# Substitutions in a nanobody designed against ClpS

The target is the bacterial ATP-dependent Clp protease adapter protein ClpS.

Target sequence: MCAGKKSGRSGWDLARELTGNQSGVSEKSRTRTQQPPLFRVLMHNDDYTTMEFVVEVLQKVFHKSATEANRIMLHIHHQGTGVCGTFPFEIAETRVAQVHRLARQSGFPLRCSLEEA

Starting nanobody, numbered sequentially along the chain: DVQLVESGGGLVQPGGSLRLSCAASGFTSSLNAMGWFRQAPGKEREFIGAIRLISGILYYAVSEKGRFTISRDNSKNTLYLQMNSLRPEDTAVYYCAAAISRFKPPLTESNFDYWGQGTLVTVSS

The two are predicted to dock like this:
């Protein structure tokens, strides 16, 4: 992407659905201890990836609407990074791999990283 | 076995930058991931970030977002930690670590099978 910007905004509705309270392993009345940890996928600004490509990836890989994809793209542009989605570990890794594959096929250095939510 | 040697630690002023290196040797072809941890005095060892060696996928602890960057050289035997905008609370012993079979959440020290001796970073006026 052609620039970065700063904001703390996030649009993670999927994480709430995936982190539903289950039950604990050692203390059932208390915790939902068997929940897998979720990971945020972060997309990083760079000077070479076009804004249009970032929007396309957000729609194709992260299933964002055109409106939301543009908002996230601008956030990345202005803040340097933006959150693309939150998923269980293996799904999050698969999504990052998909982004990197699409970017390299188009000749862009676009990168994502993961952090535990 | 795998051996990890950190270097690049030292004294740096607040706001400064430092790059740590971790040289890996031995049976490095078995490694799944490499990463960085730190341990401040009186605290538990804290995950900073890691990279999967085949895919190149990067993971960062939430608290380190934006200030610390992990990279590696083309040989993939040397891992780097670039630390910017350093603060006194970053003072710690920094450890390189490597995982051979399991790299799964939670991303804690239990995921890592080999450890370096550590390199001291002191951030002080």
């Amino acid at each position: 992407m052609c620039a970065g910007k700063k904001s703390g905004r996030s649009g993670w509705d999927l994480a709430r659905e995936l982190t539903g309270n289950q039950s604990g392993v050692s203390e059932k009345s208390r915790t939902r201890t068997q929940q897998p940890p979720l990971f945020r996928v972060l997309m990083h600004n760079d000077d070479y990836t076009t804004m249009e490509f970032v929007v396309e990836v957000l729609q194709k890989v992260f299933h964002k609407s055109a409106t939301e994809a543009n908002r996230i793209m601008l956030h990345i542009h202005h803040q340097g990074t933006g959150v693309c989605g939150t998923f269980p570990f293996e799904i999050a890794e698969t999504r990052v791999a998909q982004v990197h594959r699409l970017a390299r096929q188009s000749g862009f250095p676009l990168r994502c990283s993961l952090e535990e939510a | 076995d795998v051996q990890l040697v950190e270097s690049g630690g030292g004294l740096v002023q607040p706001g400064g930058s430092l790059r740590l290196s971790c040289a890996a040797s031995g049976f490095t072809s078995s490694l799944n991931a490499m990463g960085w941890f730190r341990q401040a005095p009186g605290k538990e060892r804290e995950f900073i970030g890691a990279i999967r060696l085949i895919s190149g996928i990067l993971y960062y602890a939430v608290s380190e977002k934006g200030r610390f960057t992990i990279s590696r050289d083309n040989s993939k035997n040397t891992l780097y930690l670039q630390m910017n905008s350093l603060r006194p609370e970053d003072t710690a012993v920094y450890y390189c670590a490597a995982a051979i079979s399991r790299f799964k959440p939670p991303l804690t020290e239990s995921n890592f099978d080999y450890w370096g001796q550590g390199t001291l970073v002191t951030v002080s006026s």

All structures and outcomes below are computational predictions that have not been tested experimentally.

## Mutant 1: p.Pro106Thr

Replacing Pro106 in CDR3 with threonine is expected to hurt the starting design severely. The proline has no consistent contact with ClpS, yet the mutant cannot be placed reliably on the target. Its ring may matter indirectly, by shaping the loop that carries Pro105 and Leu107 to ClpS Phe39.

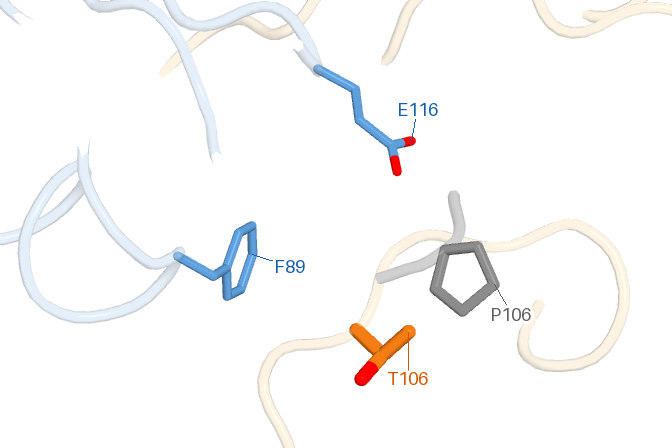
p.Pro106Thr overlaid on the earlier pose, with the old side chain in gray, the new one in orange and ClpS Phe89 and Glu116 in blue. Only one of the repeated predictions is pictured each time, with dashes for its possible hydrogen bonds; the text follows the consensus of the predictions, so the two can differ.

## Mutant 2: p.Phe103Asp

Aspartate in place of CDR3 Phe103 is expected to help, and this mutant becomes the current lead. The phenylalanine rests against ClpS Phe89, which the aspartate only grazes. As the pose shifts, nanobody Tyr59 trades ClpS Phe89 for Phe39, and Pro105 loses ClpS Pro37. The benefit may come from this rearrangement, or from having a readily hydrated side chain at the interface's edge.

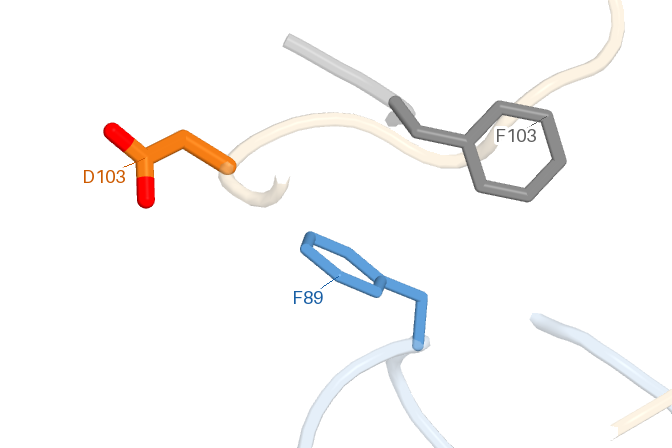
p.Phe103Asp beside ClpS Phe89, with the previous nanobody overlaid on the new pose.

## Mutant 3: p.Pro105Trp

Tryptophan at CDR3 position 105 is expected to hurt the current lead greatly. Proline lies against ClpS Phe39 and Phe89; tryptophan keeps both partners and adds Pro37, but in a different pose. The bulky indole, or the loss of proline's backbone constraint, probably costs more than the extra contact returns.

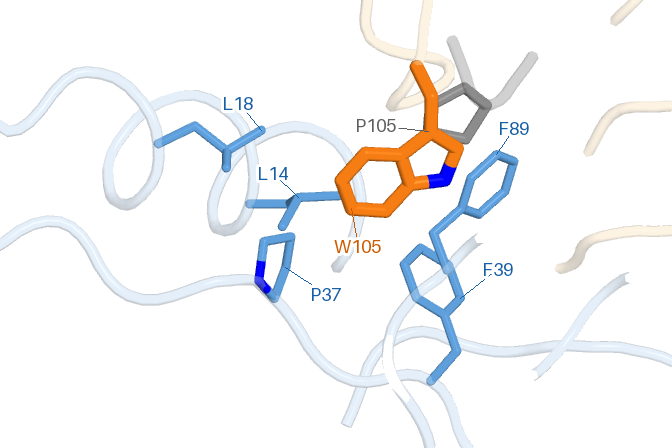
p.Pro105Trp with ClpS Leu14, Leu18, Pro37, Phe39 and Phe89.

## Mutant 4: p.Leu58Val

Shortening CDR2 Leu58 to valine is expected to hurt markedly. The backbone hydrogen bond to ClpS Leu114 survives, but packing against ClpS Arg111 is lost, and the shifted pose returns nanobody Tyr59 to ClpS Phe89. Valine is hydrophobic but may lack the reach needed here.

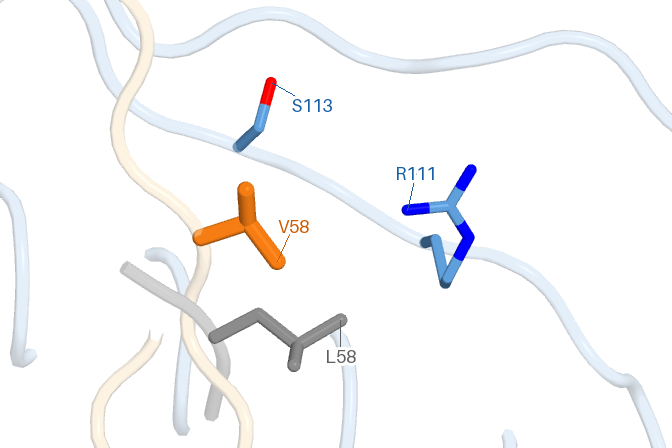
p.Leu58Val with ClpS Arg111 and Ser113.

## Mutant 5: p.Arg102Phe

Exchanging CDR3 Arg102 for phenylalanine is expected to hurt. Either residue only brushes ClpS Phe89, but the pose moves: nanobody Tyr59 and Lys104 settle against Phe89, while Tyr59 and Leu107 leave ClpS Phe39. This suggests that added contact with Phe89 is poor compensation for losing Phe39.

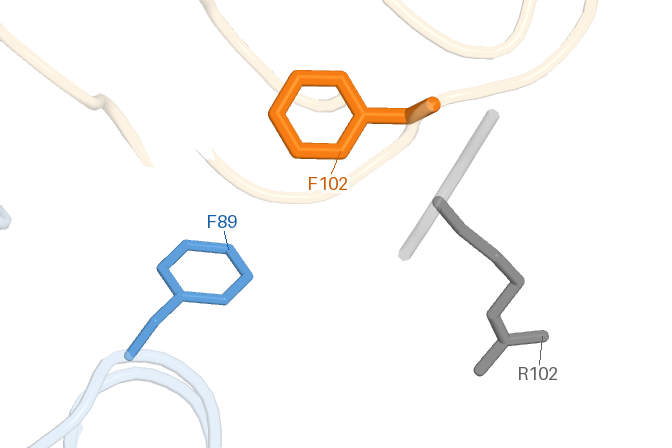
p.Arg102Phe beside ClpS Phe89.

## Mutant 6: p.Arg102Lys

Lysine at the same position is also expected to hurt. It preserves the positive charge and the marginal contact with ClpS Phe89, yet the nanobody adopts another pose. Charge alone seems insufficient, although the contacts do not reveal what arginine contributes.

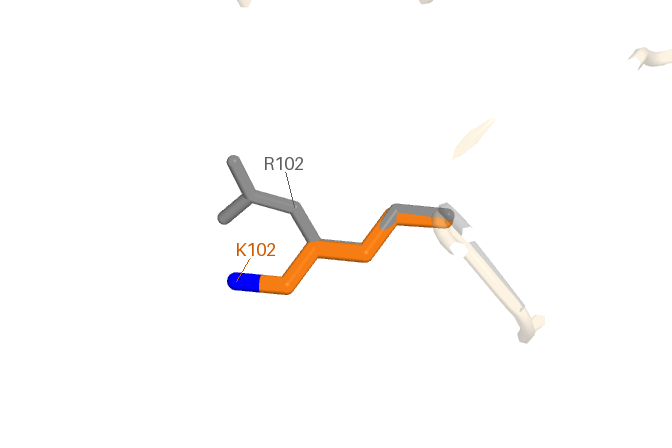
p.Arg102Lys, with the previous nanobody overlaid on the new pose.

## Mutant 7: p.Asp103Gly

The mutation of CDR3 Asp103 to glycine is expected to hurt. Contact with ClpS Phe89 is minimal before and after, so direct interactions explain little. Glycine removes the carboxylate and frees the backbone, which could loosen the loop and account for the shifted pose.

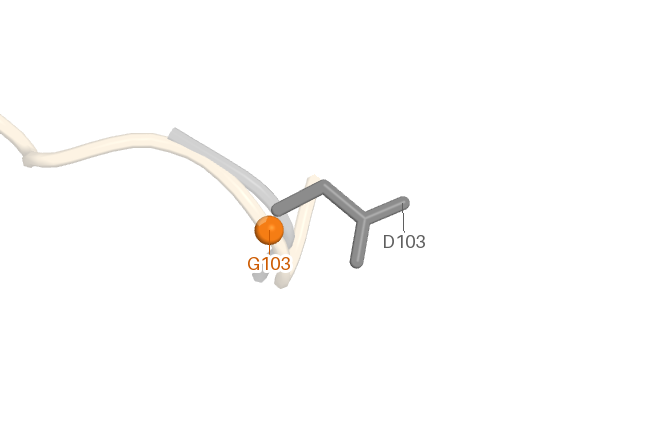
p.Asp103Gly, with the previous nanobody superposed on the new pose.

## Mutant 8: p.Leu58Ser

Serine in place of CDR2 Leu58 is expected to hurt substantially. Like valine, it retains the backbone bond to ClpS Leu114 and gives up packing against Arg111, this time in a different pose. A small polar side chain apparently cannot replace leucine's nonpolar surface.

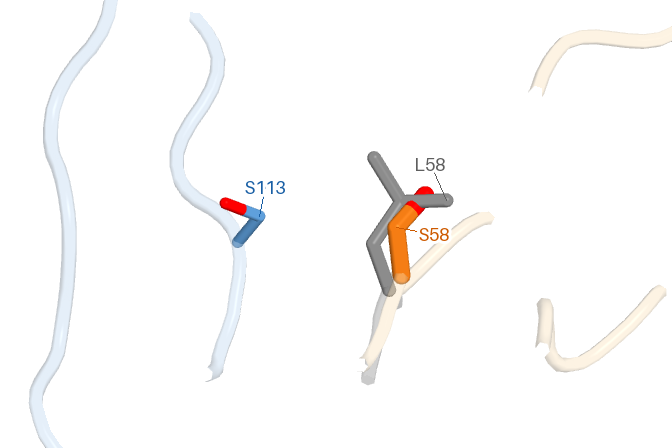
p.Leu58Ser near ClpS Ser113, with the previous nanobody overlaid on the new pose.

## Mutant 9: p.Lys104Arg

Changing CDR3 Lys104 to arginine is expected to hurt. Both residues merely skim ClpS Phe89, but the mutant sits differently on the target. The larger charged group may suit this loop less well, though the contacts identify no cause.

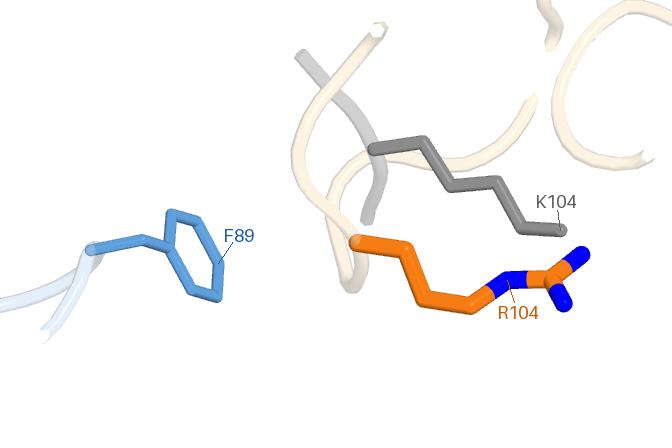
p.Lys104Arg beside ClpS Phe89.

## Mutant 10: p.Leu58Gln

At CDR2 position 58, glutamine is expected to hurt badly. Again the backbone bond to ClpS Leu114 persists and the Arg111 packing disappears. In the shifted pose, nanobody Tyr59 and Pro105 both lose ClpS Phe39, and Tyr59 gains ClpS Phe89. Alongside valine and serine, this longer polar residue suggests that the position needs leucine's shape and hydrophobicity together.

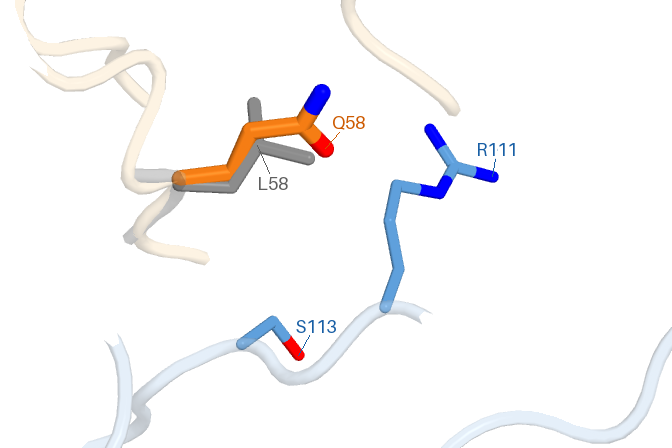
p.Leu58Gln near ClpS Arg111 and Ser113, with the previous nanobody overlaid on the new pose.

## Mutant 11: p.Lys104Gln

At CDR3 position 104, glutamine is expected to help, and it joins Asp103 in the current lead. The pose shifts, while contact with ClpS Phe89 stays faint and does not explain the gain. Since glutamine outranks both lysine and arginine, a neutral polar residue may be preferable to a positive one here.

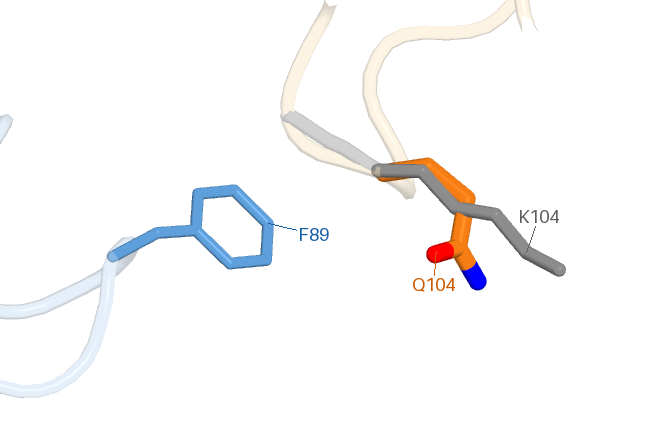
p.Lys104Gln beside ClpS Phe89.

## Mutant 12: p.Ile57Phe

Enlarging CDR2 Ile57 to phenylalanine is expected to hurt severely. Isoleucine nestles between a ClpS helix, at Glu93 and Val96, and the strand residue Leu114. With phenylalanine, no dependable binding pose emerges, plausibly because a broad, rigid ring does not fit the space occupied by the branched aliphatic chain.

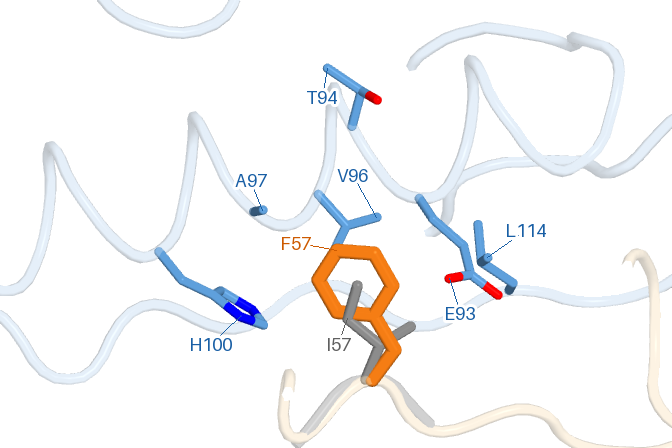
p.Ile57Phe overlaid on the earlier pose, among ClpS Glu93, Thr94, Val96, Ala97, His100 and Leu114.

## Mutant 13: p.Asp103Phe

Restoring phenylalanine at CDR3 position 103, now next to Gln104, is expected to hurt. Like the aspartate, the ring hardly reaches ClpS Phe89. Nanobody Tyr59 moves from ClpS Phe39 back to Phe89, and Pro105 regains ClpS Pro37. This reverses the rearrangement in mutant 2 and supports the idea that position 103 influences how the nanobody is seated.

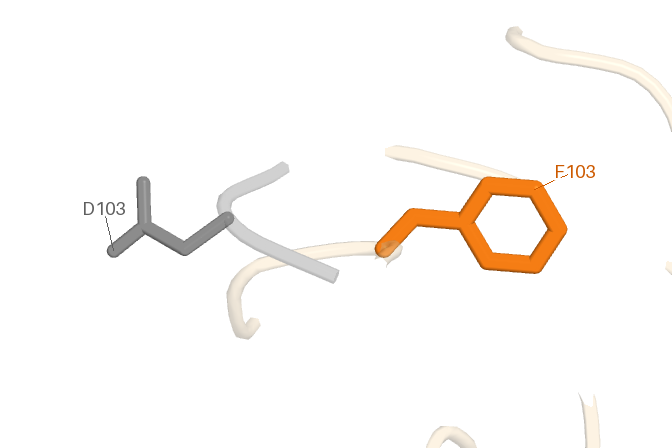
p.Asp103Phe, with the previous nanobody overlaid on the new pose.

## Mutant 14: p.Pro105Tyr

Substituting tyrosine for CDR3 Pro105 is expected to hurt greatly. Tyrosine adds ClpS Pro37 to the existing Phe39 and Phe89 contacts, and a shift brings nanobody Arg52 and Tyr59 against Phe89. As with tryptophan, broader contact accompanies a much poorer result, pointing to a need for proline's compactness or rigidity.

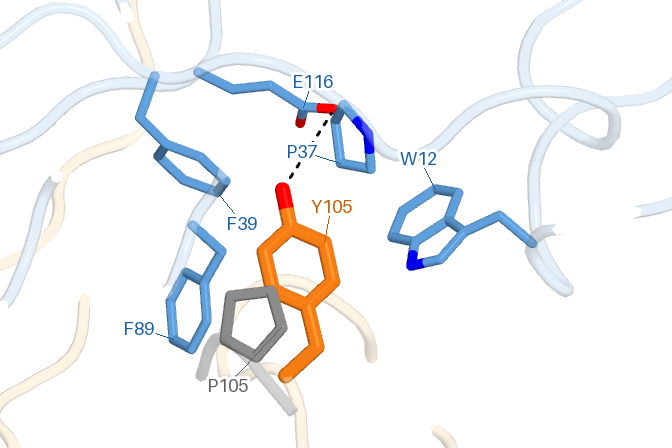
p.Pro105Tyr with ClpS Trp12, Pro37, Phe39, Phe89 and Glu116.

## Mutant 15: p.Arg52Tyr

In CDR2, turning Arg52 into tyrosine is expected to hurt sharply. Arginine lies against ClpS Glu93 and forms a salt bridge with it, whereas the mutant has no trustworthy placement on the target. Neutral tyrosine cannot pair with the glutamate's charge, so the mutation probably removes an anchor.

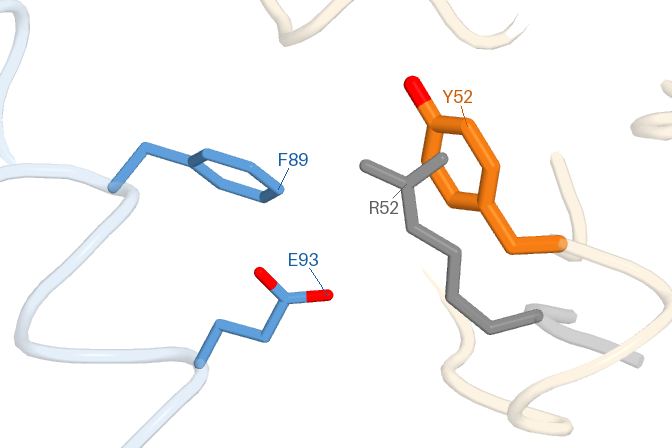
p.Arg52Tyr with ClpS Phe89 and Glu93.

## Mutant 16: p.Leu107Val

Shortening CDR3 Leu107 to valine is expected to help greatly, and the current lead takes on this mutation. Both side chains press against ClpS Phe39, so the partner stays the same as the pose shifts. The smaller, β-branched valine may let the loop sit more comfortably against the ring, but the contacts alone do not establish this.

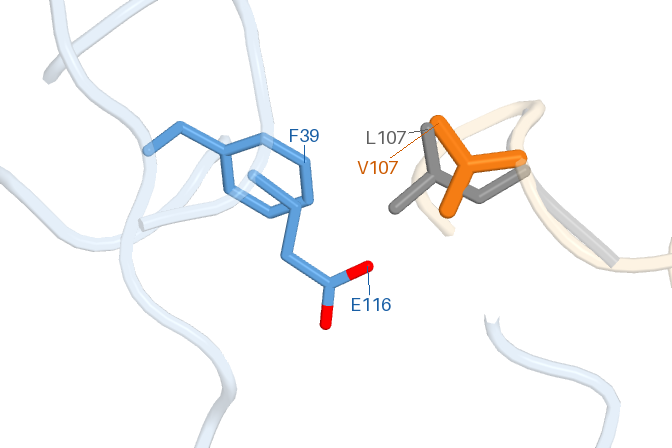
p.Leu107Val near ClpS Phe39 and Glu116, with the previous nanobody overlaid on the new pose.

## Mutant 17: p.Asp103Phe

With Val107 present, returning CDR3 Asp103 to phenylalanine is expected to hurt severely. Aspartate lightly touches ClpS Phe89, whereas phenylalanine finds no lasting partner and the nanobody takes a different pose. The penalty exceeds that in mutant 13, suggesting that the effect of position 103 depends on the rest of the loop.

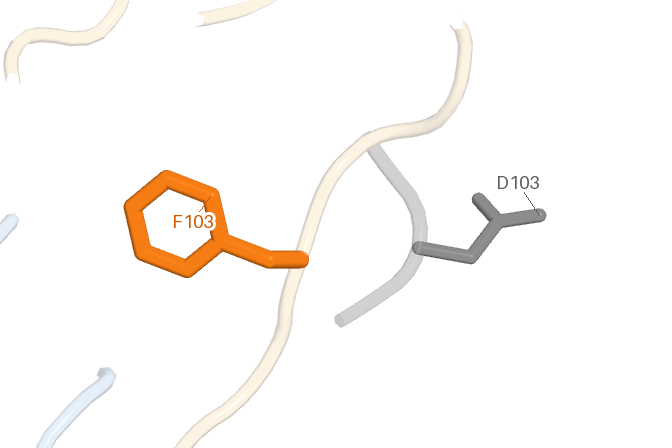
p.Asp103Phe, with the previous nanobody superposed on the new pose.

## Final design: p.Phe103Asp/p.Lys104Gln/p.Leu107Val

Mutant 16 is the best of the series, and its three mutations together are expected to help greatly relative to the starting nanobody. Its interface is predicted with confidence.

Final sequence: DVQLVESGGGLVQPGGSLRLSCAASGFTSSLNAMGWFRQAPGKEREFIGAIRLISGILYYAVSEKGRFTISRDNSKNTLYLQMNSLRPEDTAVYYCAAAISRDQPPVTESNFDYWGQGTLVTVSS

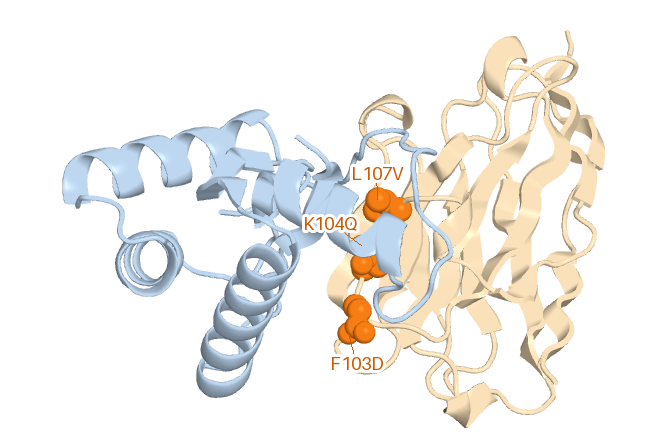
The whole final complex, with ClpS in pale blue, the nanobody in pale orange and side chains that differ from the start as orange spheres.

## What the predictions favor against ClpS

The modelled interface rests on CDR2 and the adjoining framework. Nanobody Leu58 and Tyr60 form backbone hydrogen bonds with the ClpS strand at Leu114, and the Gly56 backbone bonds to ClpS Arg111. Tyr60 and Val62 lie against ClpS Ser113 and Glu115, respectively. On the target's helix, Glu93 takes a salt bridge from nanobody Arg52 and a hydrogen bond from Tyr59. The predictions favor a positive arginine at position 52, a branched aliphatic isoleucine at 57 and leucine at 58. Leucine's packing against ClpS Arg111 is absent from the final model, so that contact may be only part of its role.

In CDR3, they favor compact nonpolar residues against the target's aromatic rings: Pro105 on ClpS Phe39 and Phe89, and Val107 on Phe39, which nanobody Tyr59 also contacts. Positions with little direct contact matter too, with Arg102, Asp103, Gln104 and Pro106 preferred among the residues compared.

The predictions argue against aromatic replacements at nanobody positions 52, 57, 102, 103 and 105, even where they add contacts. They also disfavor shorter or polar residues at 58, lysine at 102, glycine at 103, positive charge at 104 and threonine at 106.